Reshaping a minibinder for cytidine deaminase

The target is a cytidine deaminase from Bacteroidota, an enzyme that converts cytidine to uridine. The binding site lies along one of its helices and takes in nearby loop residues. The binder is a helical protein of 76 residues.

Target sequence: MGKKIEIRANYELFSKAEELPAIEAELLLRAHAACDTAYAPYSEFRVGAAALLENGEIVLGSNQENAAYPSTICAERAAVFAAAAQFPGVVIRAVAIRVKTAGERVERPISPCGACRQVLFEFEWRQETPIQLLLQGDKGDIYRIASTKSLLPLLFDPSFL

Starting binder: GRFGLSEREERQLRKYARNFAEDLRDVGLEAELDDPDSPLARRLVRFFAEQFRQQFGVDLPDDIEELVEILREFLR

Co-folded model of the target and the binder:
């Protein structure tokens, strides 16, 4: 009989942004504004992201869709790639992710897709400092997650190579 | 018009300001604009101006009090 191993992942739920530190509320505001620069004609799912760096800079990203779907870049990936290019070696403390949709406003926190979870984790791994995630839809509840590891219970990291 | 803007640009500014004010309210930052000398208030209104320039190609003056007043019209 094999042993069962339990892995626990926790996140905090906030029903009002006022419950967050002002800098986290600002990060969510900026992520929401970033949705406006998205190119999303195929999904009409405009995603925005804001990366807060250790030096106080905030770098924005938005999803850029492509007719060849695998060439699409998600908002959070765009943000962290731009942050690394603009501020090489500077730790990313947090990433906020939000969405605007063409129809009814999404009220559930949006979560990174599996590919982007792996991308965000790579940044966390290489900098050796957790990246906090702030997830919110167009409005509504907010999830605050202390580390990208919480989204990937069984990680693939460079130590396997 | 305001800041030398065309009638179209002024309509764009007013619509954008309304939406930004709603966003401030949604994240609980609207009261920060009560003190224009606050570093956070200054950051927020400069961000507003930067986003407007990025979206519409129109520069707004870096006049913190005037930018705060534009947004406050939609928070009353």
């Amino acid at each position: 009989m094999g042993k069962k191993i339990e892995i626990r992942a926790n996140y905090e739920l906030f029903s009002k942004a006022e419950e967050l530190p002002a800098i986290e509320a600002e990060l969510l505001l900026r992520a929401h504004a970033a949705c406006d620069t998205a190119y999303a004609p195929y999904s009409e799912f405009r995603v925005g992201a804001a990366a807060l760096l250790e030096n106080g800079e905030i770098v924005l990203g938005s999803n850029q869709e492509n007719a060849a779907y695998p060439s699409t870049i998600c908002a959070e990936r765009a943000a962290v790639f731009a942050a690394a290019a603009q501020f090489p070696g500077v730790v990313i403390r947090a990433v906020a992710i939000r969405v605007k949709t063409a129809g009814e406003r999404v009220e559930r926190p949006i979560s990174p897709c599996g590919a982007c979870r792996q991308v965000l984790f790579e940044f966390e791994w290489r900098q050796e400092t957790p990246i906090q995630l702030l997830l919110q839809g167009d409005k509504g509840d907010i999830y605050r997650i202390a580390s990208t590891k919480s989204l990937l219970p069984l990680l693939f990291d460079p130590s396997f190579l | 018009g305001r800041f030398g803007l065309s009638e179209r640009e002024e309509r764009q500014l007013r619509k954008y300001a309304r939406n930004f004010a709603e966003d401030l309210r949604d994240v609980g930052l609207e009261a920060e604009l009560d003190d224009p000398d606050s570093p956070l208030a200054r950051r927020l209104v400069r961000f507003f101006a930067e986003q407007f320039r990025q979206q519409f190609g129109v520069d707004l003056p870096d006049d913190i009090e005037e930018l705060v007043e534009i947004l406050r019209e939609f928070l009353r």

All structures and binding effects here are computed predictions, not experimental findings. Each mutant is built from and compared with the parent, the best design up to that point. Replacements always refer to the binder.

Is L24W/G28V expected to keep, gain or lose binding? Binder L24, in the first helix, grazes target L29, and G28, in the following loop, grazes target E18.

Prediction: Likely to lose binding, by a wide margin. No reliable binding pose emerges. Both replacements add bulk, perhaps more than these positions can hold.

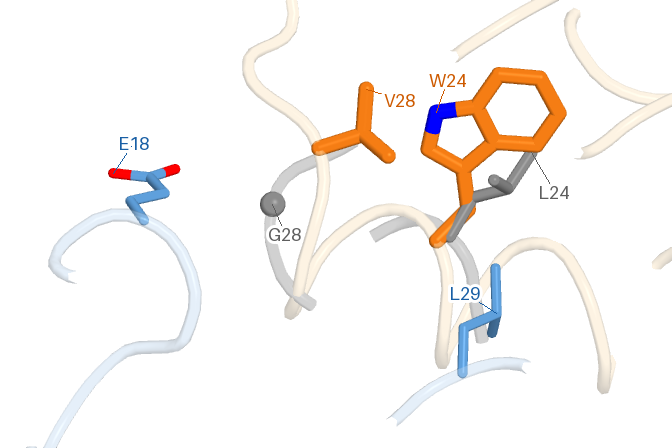
L24W/G28V near target E18 and L29, with old side chains gray, new ones orange and target residues blue. Only one of the repeated predictions is pictured each time, with dashes for its possible hydrogen bonds; the text follows the consensus of the predictions, so the two can differ.

Is D23E/L29F/F47L an upgrade or a downgrade? Binder D23 hydrogen-bonds to target H32, and binder L29 rests on target A25 and E26. F47, in the binder's second helix, lies against target R30, A33 and L60.

Prediction: A large downgrade. The binder has no dependable placement. Reshaping two hydrophobic contacts at once may spoil the fit, though the longer acid could also contribute.

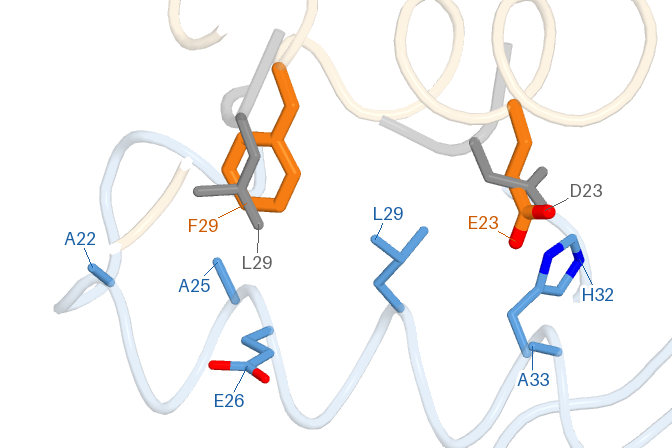
D23E and L29F beside target A25, E26 and H32.

Is G28Y/R43H affinity-enhancing, affinity-reducing or affinity-neutral? Binder G28 only brushes target E18, while R43 forms a salt bridge with target E26 and sits near the like charge of target R30.

Prediction: Strongly affinity-reducing, with no credible pose. Histidine is shorter than arginine and mostly uncharged, so it probably cannot keep the bridge.

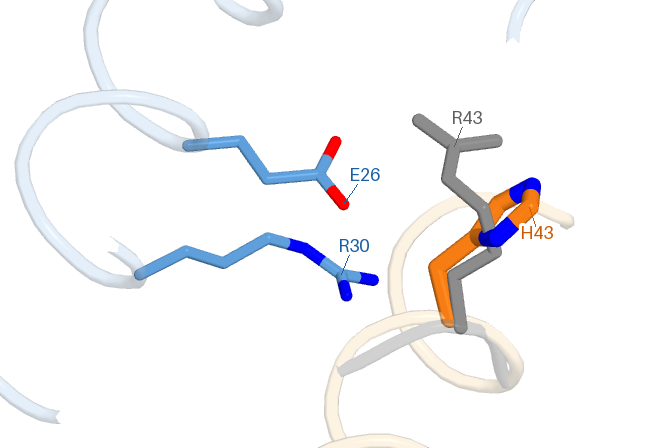
R43H with target E26 and R30.

Should L29A/L44E/F47W be a priority to make? Binder L29 and F47 both press on the target helix, and L44 lightly touches target E26 and L29.

Prediction: No; binding falls sharply. The complex is left uncertain. Alanine removes hydrophobic surface, glutamate brings a negative charge near target E26, and tryptophan needs more room. Any of these could be responsible.

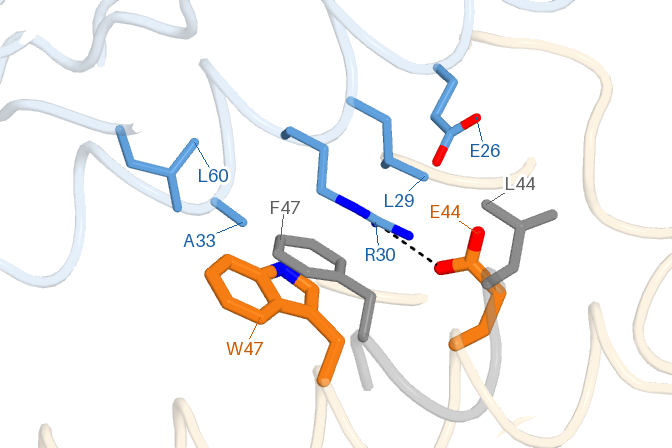
L44E and F47W near target E26, L29, R30 and A33.

Should V27Y/L29F/F47L be considered a downgrade from the parent? Binder V27 sits on target A25 and L29, with binder L29 and F47 covering neighbouring parts of that helix.

Prediction: Yes, a severe downgrade, without a trustworthy pose. L29F/F47L has now appeared in two such mutants, which casts suspicion on that pair and leaves the tyrosine hard to judge.

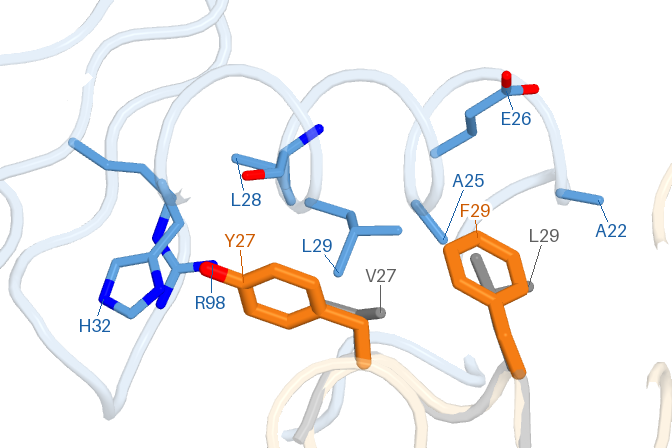
V27Y and L29F around target A25, E26 and L29.

Would D23P/L24M keep, gain or lose binding? Binder D23 supplies the hydrogen bond to target H32, and L24 just reaches target L29.

Prediction: Likely to lose a great deal. No convincing complex forms. Proline lacks the backbone NH a helix needs, so it may distort the first helix as well as removing the bond.

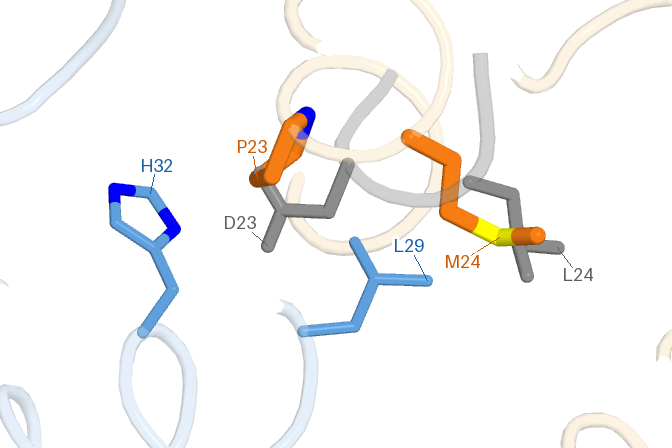
D23P/L24M next to target L29 and H32.

For binding, is V27M/L40I an upgrade or a downgrade? Binder V27 contacts target A25 and L29, while L40, in the second helix, skims target A22 and E26.

Prediction: An upgrade, and the new parent. M27 keeps valine's partners and extends to target A17 and L28, while I40 settles on target A22. Binder F20, L29 and F47 also gain contact with target L29. Fuller burial of this hydrophobic patch plausibly helps, though neither replacement is tested alone.

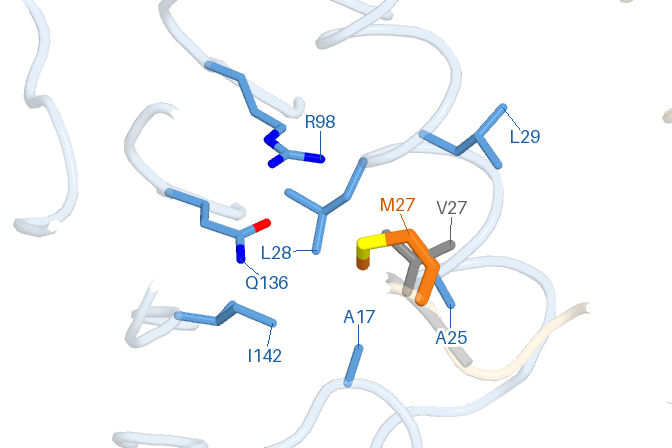
V27M among target A17, A25, L28 and L29.

How does F20V/I40V/R43Y rate: affinity-enhancing, reducing or neutral? Binder F20 leans on target L29, I40 covers target A22, and R43 pairs with target E26.

Prediction: Heavily affinity-reducing, with no well-defined pose. The valines shrink two packing side chains and tyrosine cannot form the salt bridge, so several supports may go at once.

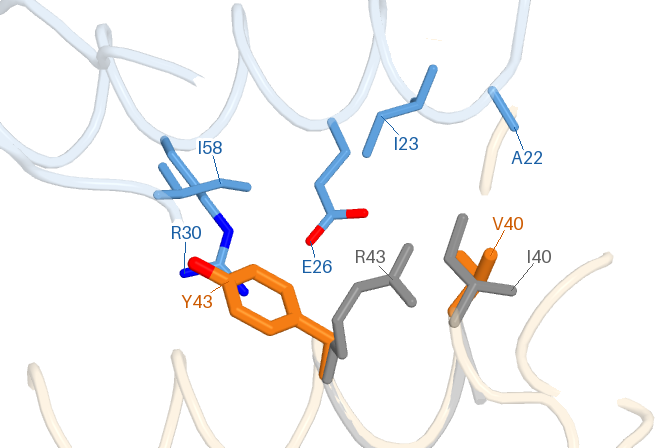
I40V and R43Y facing target A22, I23 and E26.

Does F47Y/Q54R deserve priority? Binder F47 spans target L29, R30, A33 and L60, and Q54 is in faint contact with target T37.

Prediction: No; binding falls. Y47 retains target R30 and A33 but loses both leucines, and R54 finds no lasting partner. Binder F20 and L24 also leave target L29, although I40 and E32 gain contacts. The added hydroxyl may suit this hydrophobic surface poorly.

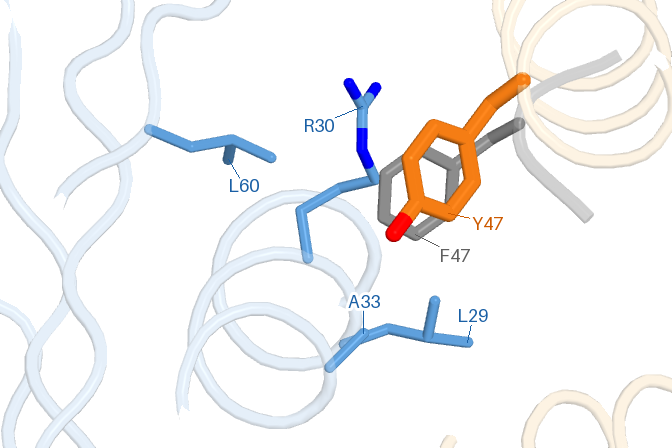
F47Y against target L29, R30, A33 and L60.

Is A31N/E32A/P39E a step down from the parent? In the binder's loop, A31 has no regular target contact and E32 grazes target A22. P39, in the second helix, has no steady partner.

Prediction: No, an upgrade, and all three replacements carry forward. The binder shifts: E39 lies on target A22, while N31 and A32 brush target E18. M27 gains a backbone-to-backbone hydrogen bond with target A17 and packs against target R98. Binder L29 moves onto target A17, giving up target A22 and L29. The benefit may come from this reseating as a whole.

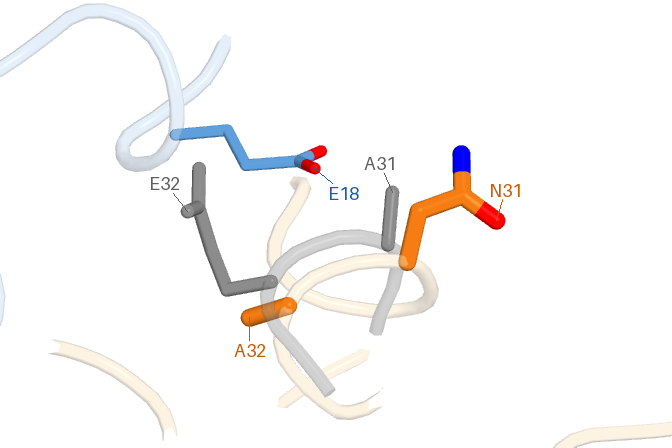
A31N and E32A near target E18.

Is M27Q/E39I likely to keep, gain or lose binding? Besides its backbone bond, binder M27 nestles among target A17, L28, L29 and R98. E39 touches target A22.

Prediction: Likely to lose binding. The pose moves again. Q27 hydrogen-bonds to target Q136 and the backbone of A17 and E18, but leaves L28, L29 and R98, and I39 makes no stable contact. The new polar bonds apparently do not repay the lost packing.

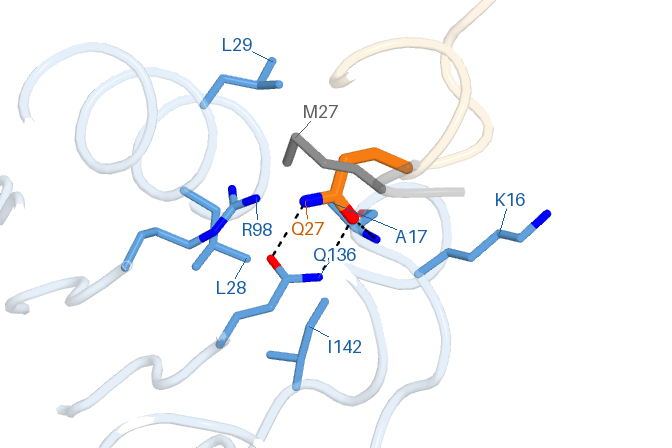
M27Q with target A17, L28, L29, R98 and Q136.

Upgrade or downgrade for L29Y/E50Q? Binder L29 now lies on target A17 and E18, and E50, in the second helix, forms a salt bridge with target R30.

Prediction: A large downgrade. Y29 keeps those contacts and adds target A25, but neutral Q50 lets go of target R30. Binder E39 and R43 also lift off target A22. The lost bridge may matter, or the larger ring may pry the second helix away.

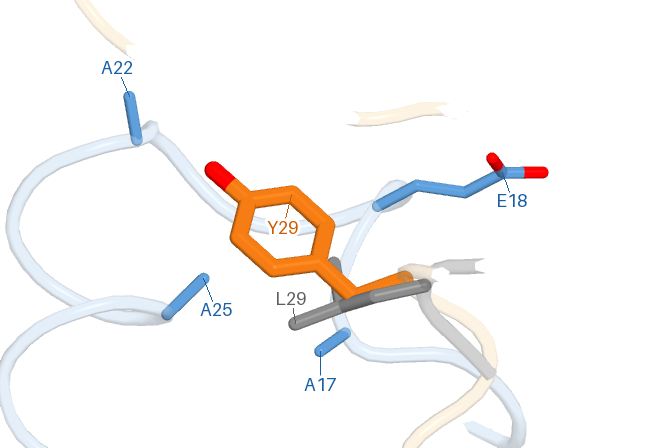
L29Y beside target A17, E18, A22 and A25.

Does D26T/G28Q/I40V enhance affinity, reduce it or leave it alone? Binder D26 pairs with target R105, G28 skims target K16, A17 and E18, and I40 rests on target A22.

Prediction: Strongly affinity-reducing. T26 touches target K139 in place of the salt bridge. Q28 reaches target K16 and the backbone of S15, V40 stays on A22, and binder M27 loses target R98. The missing charge pair is a plausible cause, though not an isolated one.

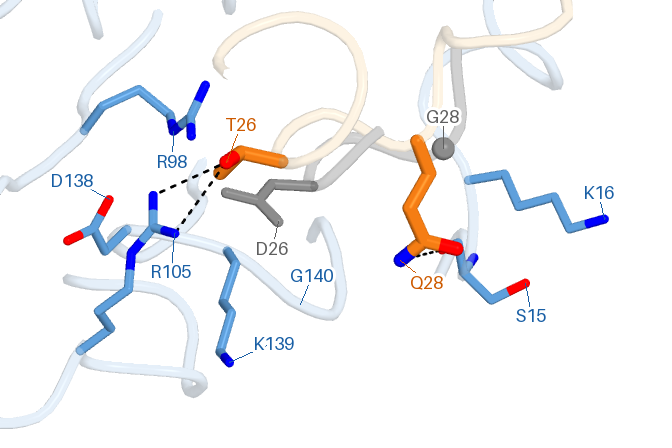
D26T and G28Q near target S15, K16, R105 and K139.

Should F47E/E50S be prioritized? Binder F47 packs against target L29 and R30, while E50 bridges to the same arginine.

Prediction: No; binding drops. E47 still touches both and takes over the salt bridge as S50 disengages, but it sits near the like charge of target E26. That repulsion and the missing ring may outweigh the relocated bridge.

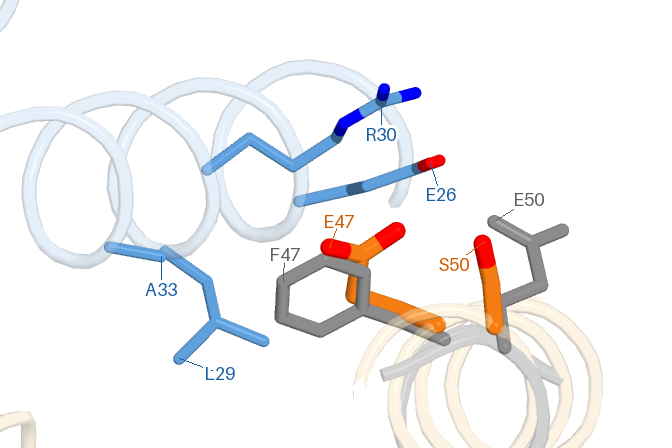
F47E/E50S with target E26, L29, R30 and A33.

Should Y16H/E66A count as a downgrade? Neither binder Y16, in the first helix, nor E66, in the third, holds any steady contact with the target.

Prediction: No, an upgrade, and it becomes the parent. H16 and A66 make no steady target contact either, so the interface contacts do not explain the gain.

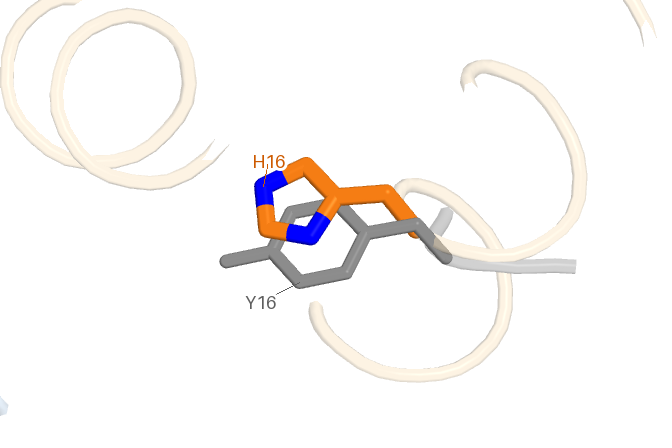
Y16H, with no target residue close enough to be drawn.

Will M27V/F56H keep, gain or lose binding? Binder M27 packs on target A17, L28, L29 and R98, whereas F56, in the second helix, has no regular partner.

Prediction: Likely to keep it, and the parent stays. V27 preserves the backbone bond to target A17 and the contact with target L29, and its backbone also bonds to target Q136. Binder G28 adds a backbone bond to A17, while H56 remains unengaged. These bonds may offset the reduced packing.

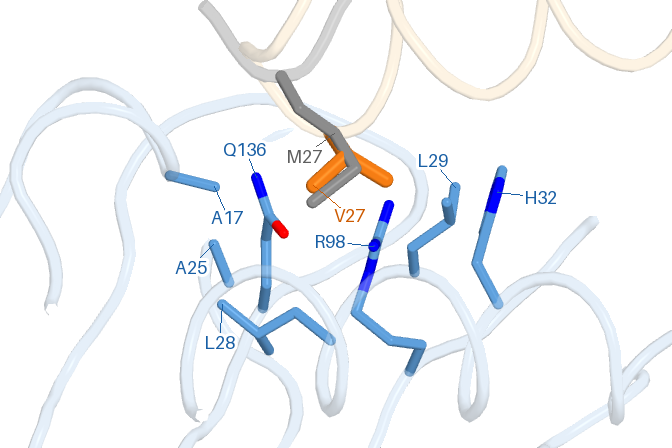
M27V among target A17, L28, L29 and Q136.

Is L29D/R43L an upgrade or a downgrade? Binder L29 covers target A17, E18 and A25. R43 lies across target A22 and I23 and pairs with E26.

Prediction: A steep downgrade, with no reliable pose. Aspartate puts a negative charge beside two alanines and a glutamate, and leucine cannot make the salt bridge. Either could be costly.

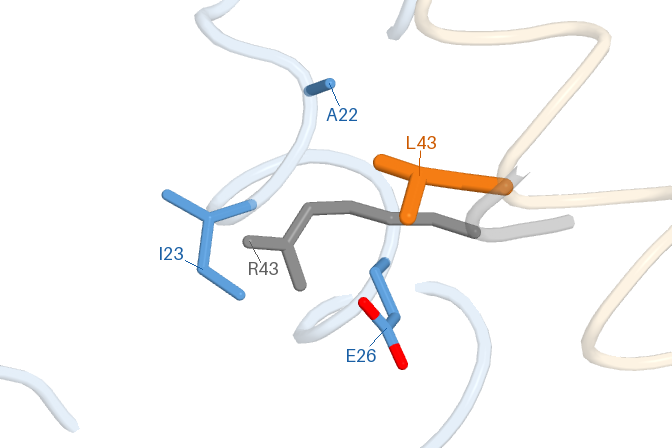
R43L opposite target A22, I23 and E26.

Is N31K/E39M/I40Q affinity-enhancing, affinity-reducing or affinity-neutral? Binder N31 brushes target E18, and E39 and I40 both sit on target A22.

Prediction: Strongly affinity-reducing. K31 and M39 find no steady partners, Q40 stays on target A22, and binder R43 loses target I23. A polar amide may cover the alanine less well than isoleucine does.

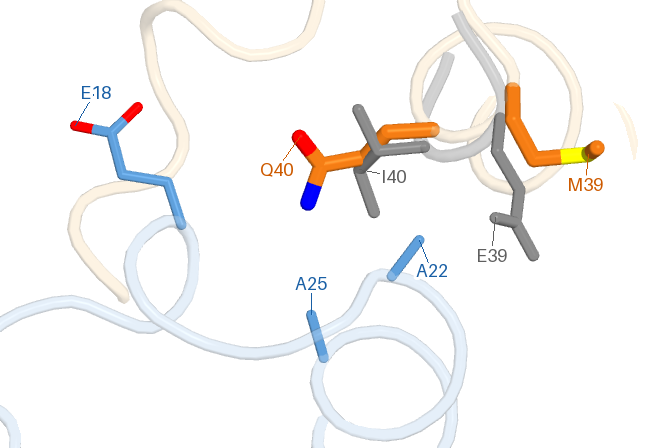
E39M and I40Q near target E18, A22 and A25.

The best design overall is Y16H/V27M/A31N/E32A/P39E/L40I/E66A. It is predicted to bind far better than the start, with a confidently modelled interface.

Final binder: GRFGLSEREERQLRKHARNFAEDLRDMGLENALDDPDSEIARRLVRFFAEQFRQQFGVDLPDDIEALVEILREFLR

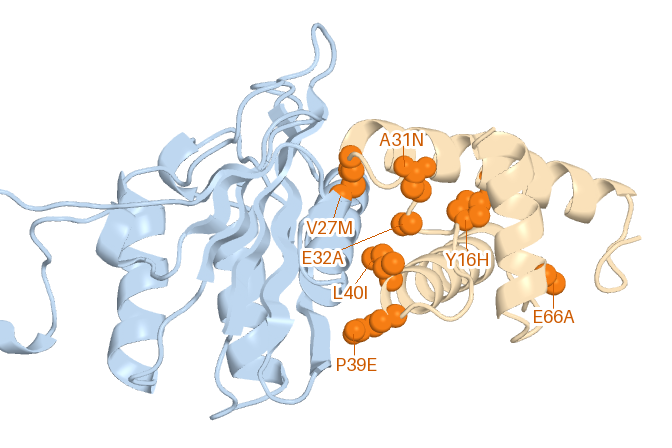
The final complex, with the target pale blue, the binder pale orange and changed side chains as orange spheres.

The predictions favor a hydrophobic cover over the target helix. Binder F20, M27 and F47 converge on target L29, binder L29 lies over target A17, E18 and A25, and I40 and E39 cover target A22. Position 27 takes methionine or, in the shifted pose, valine, with its backbone bonded to target A17. Position 29 does best with leucine, 40 with isoleucine and 47 with phenylalanine.

Around that core, the predictions favor three salt bridges: binder D26 to target R105, R43 to target E26, and E50 to target R30. Every mutant that replaces one of these binder residues fares worse. Other changes to avoid are proline within the first helix, a side chain in place of binder G28, and polar replacements at 27, 29, 40 or 47. Because replacements always come in groups, these preferences remain inferences.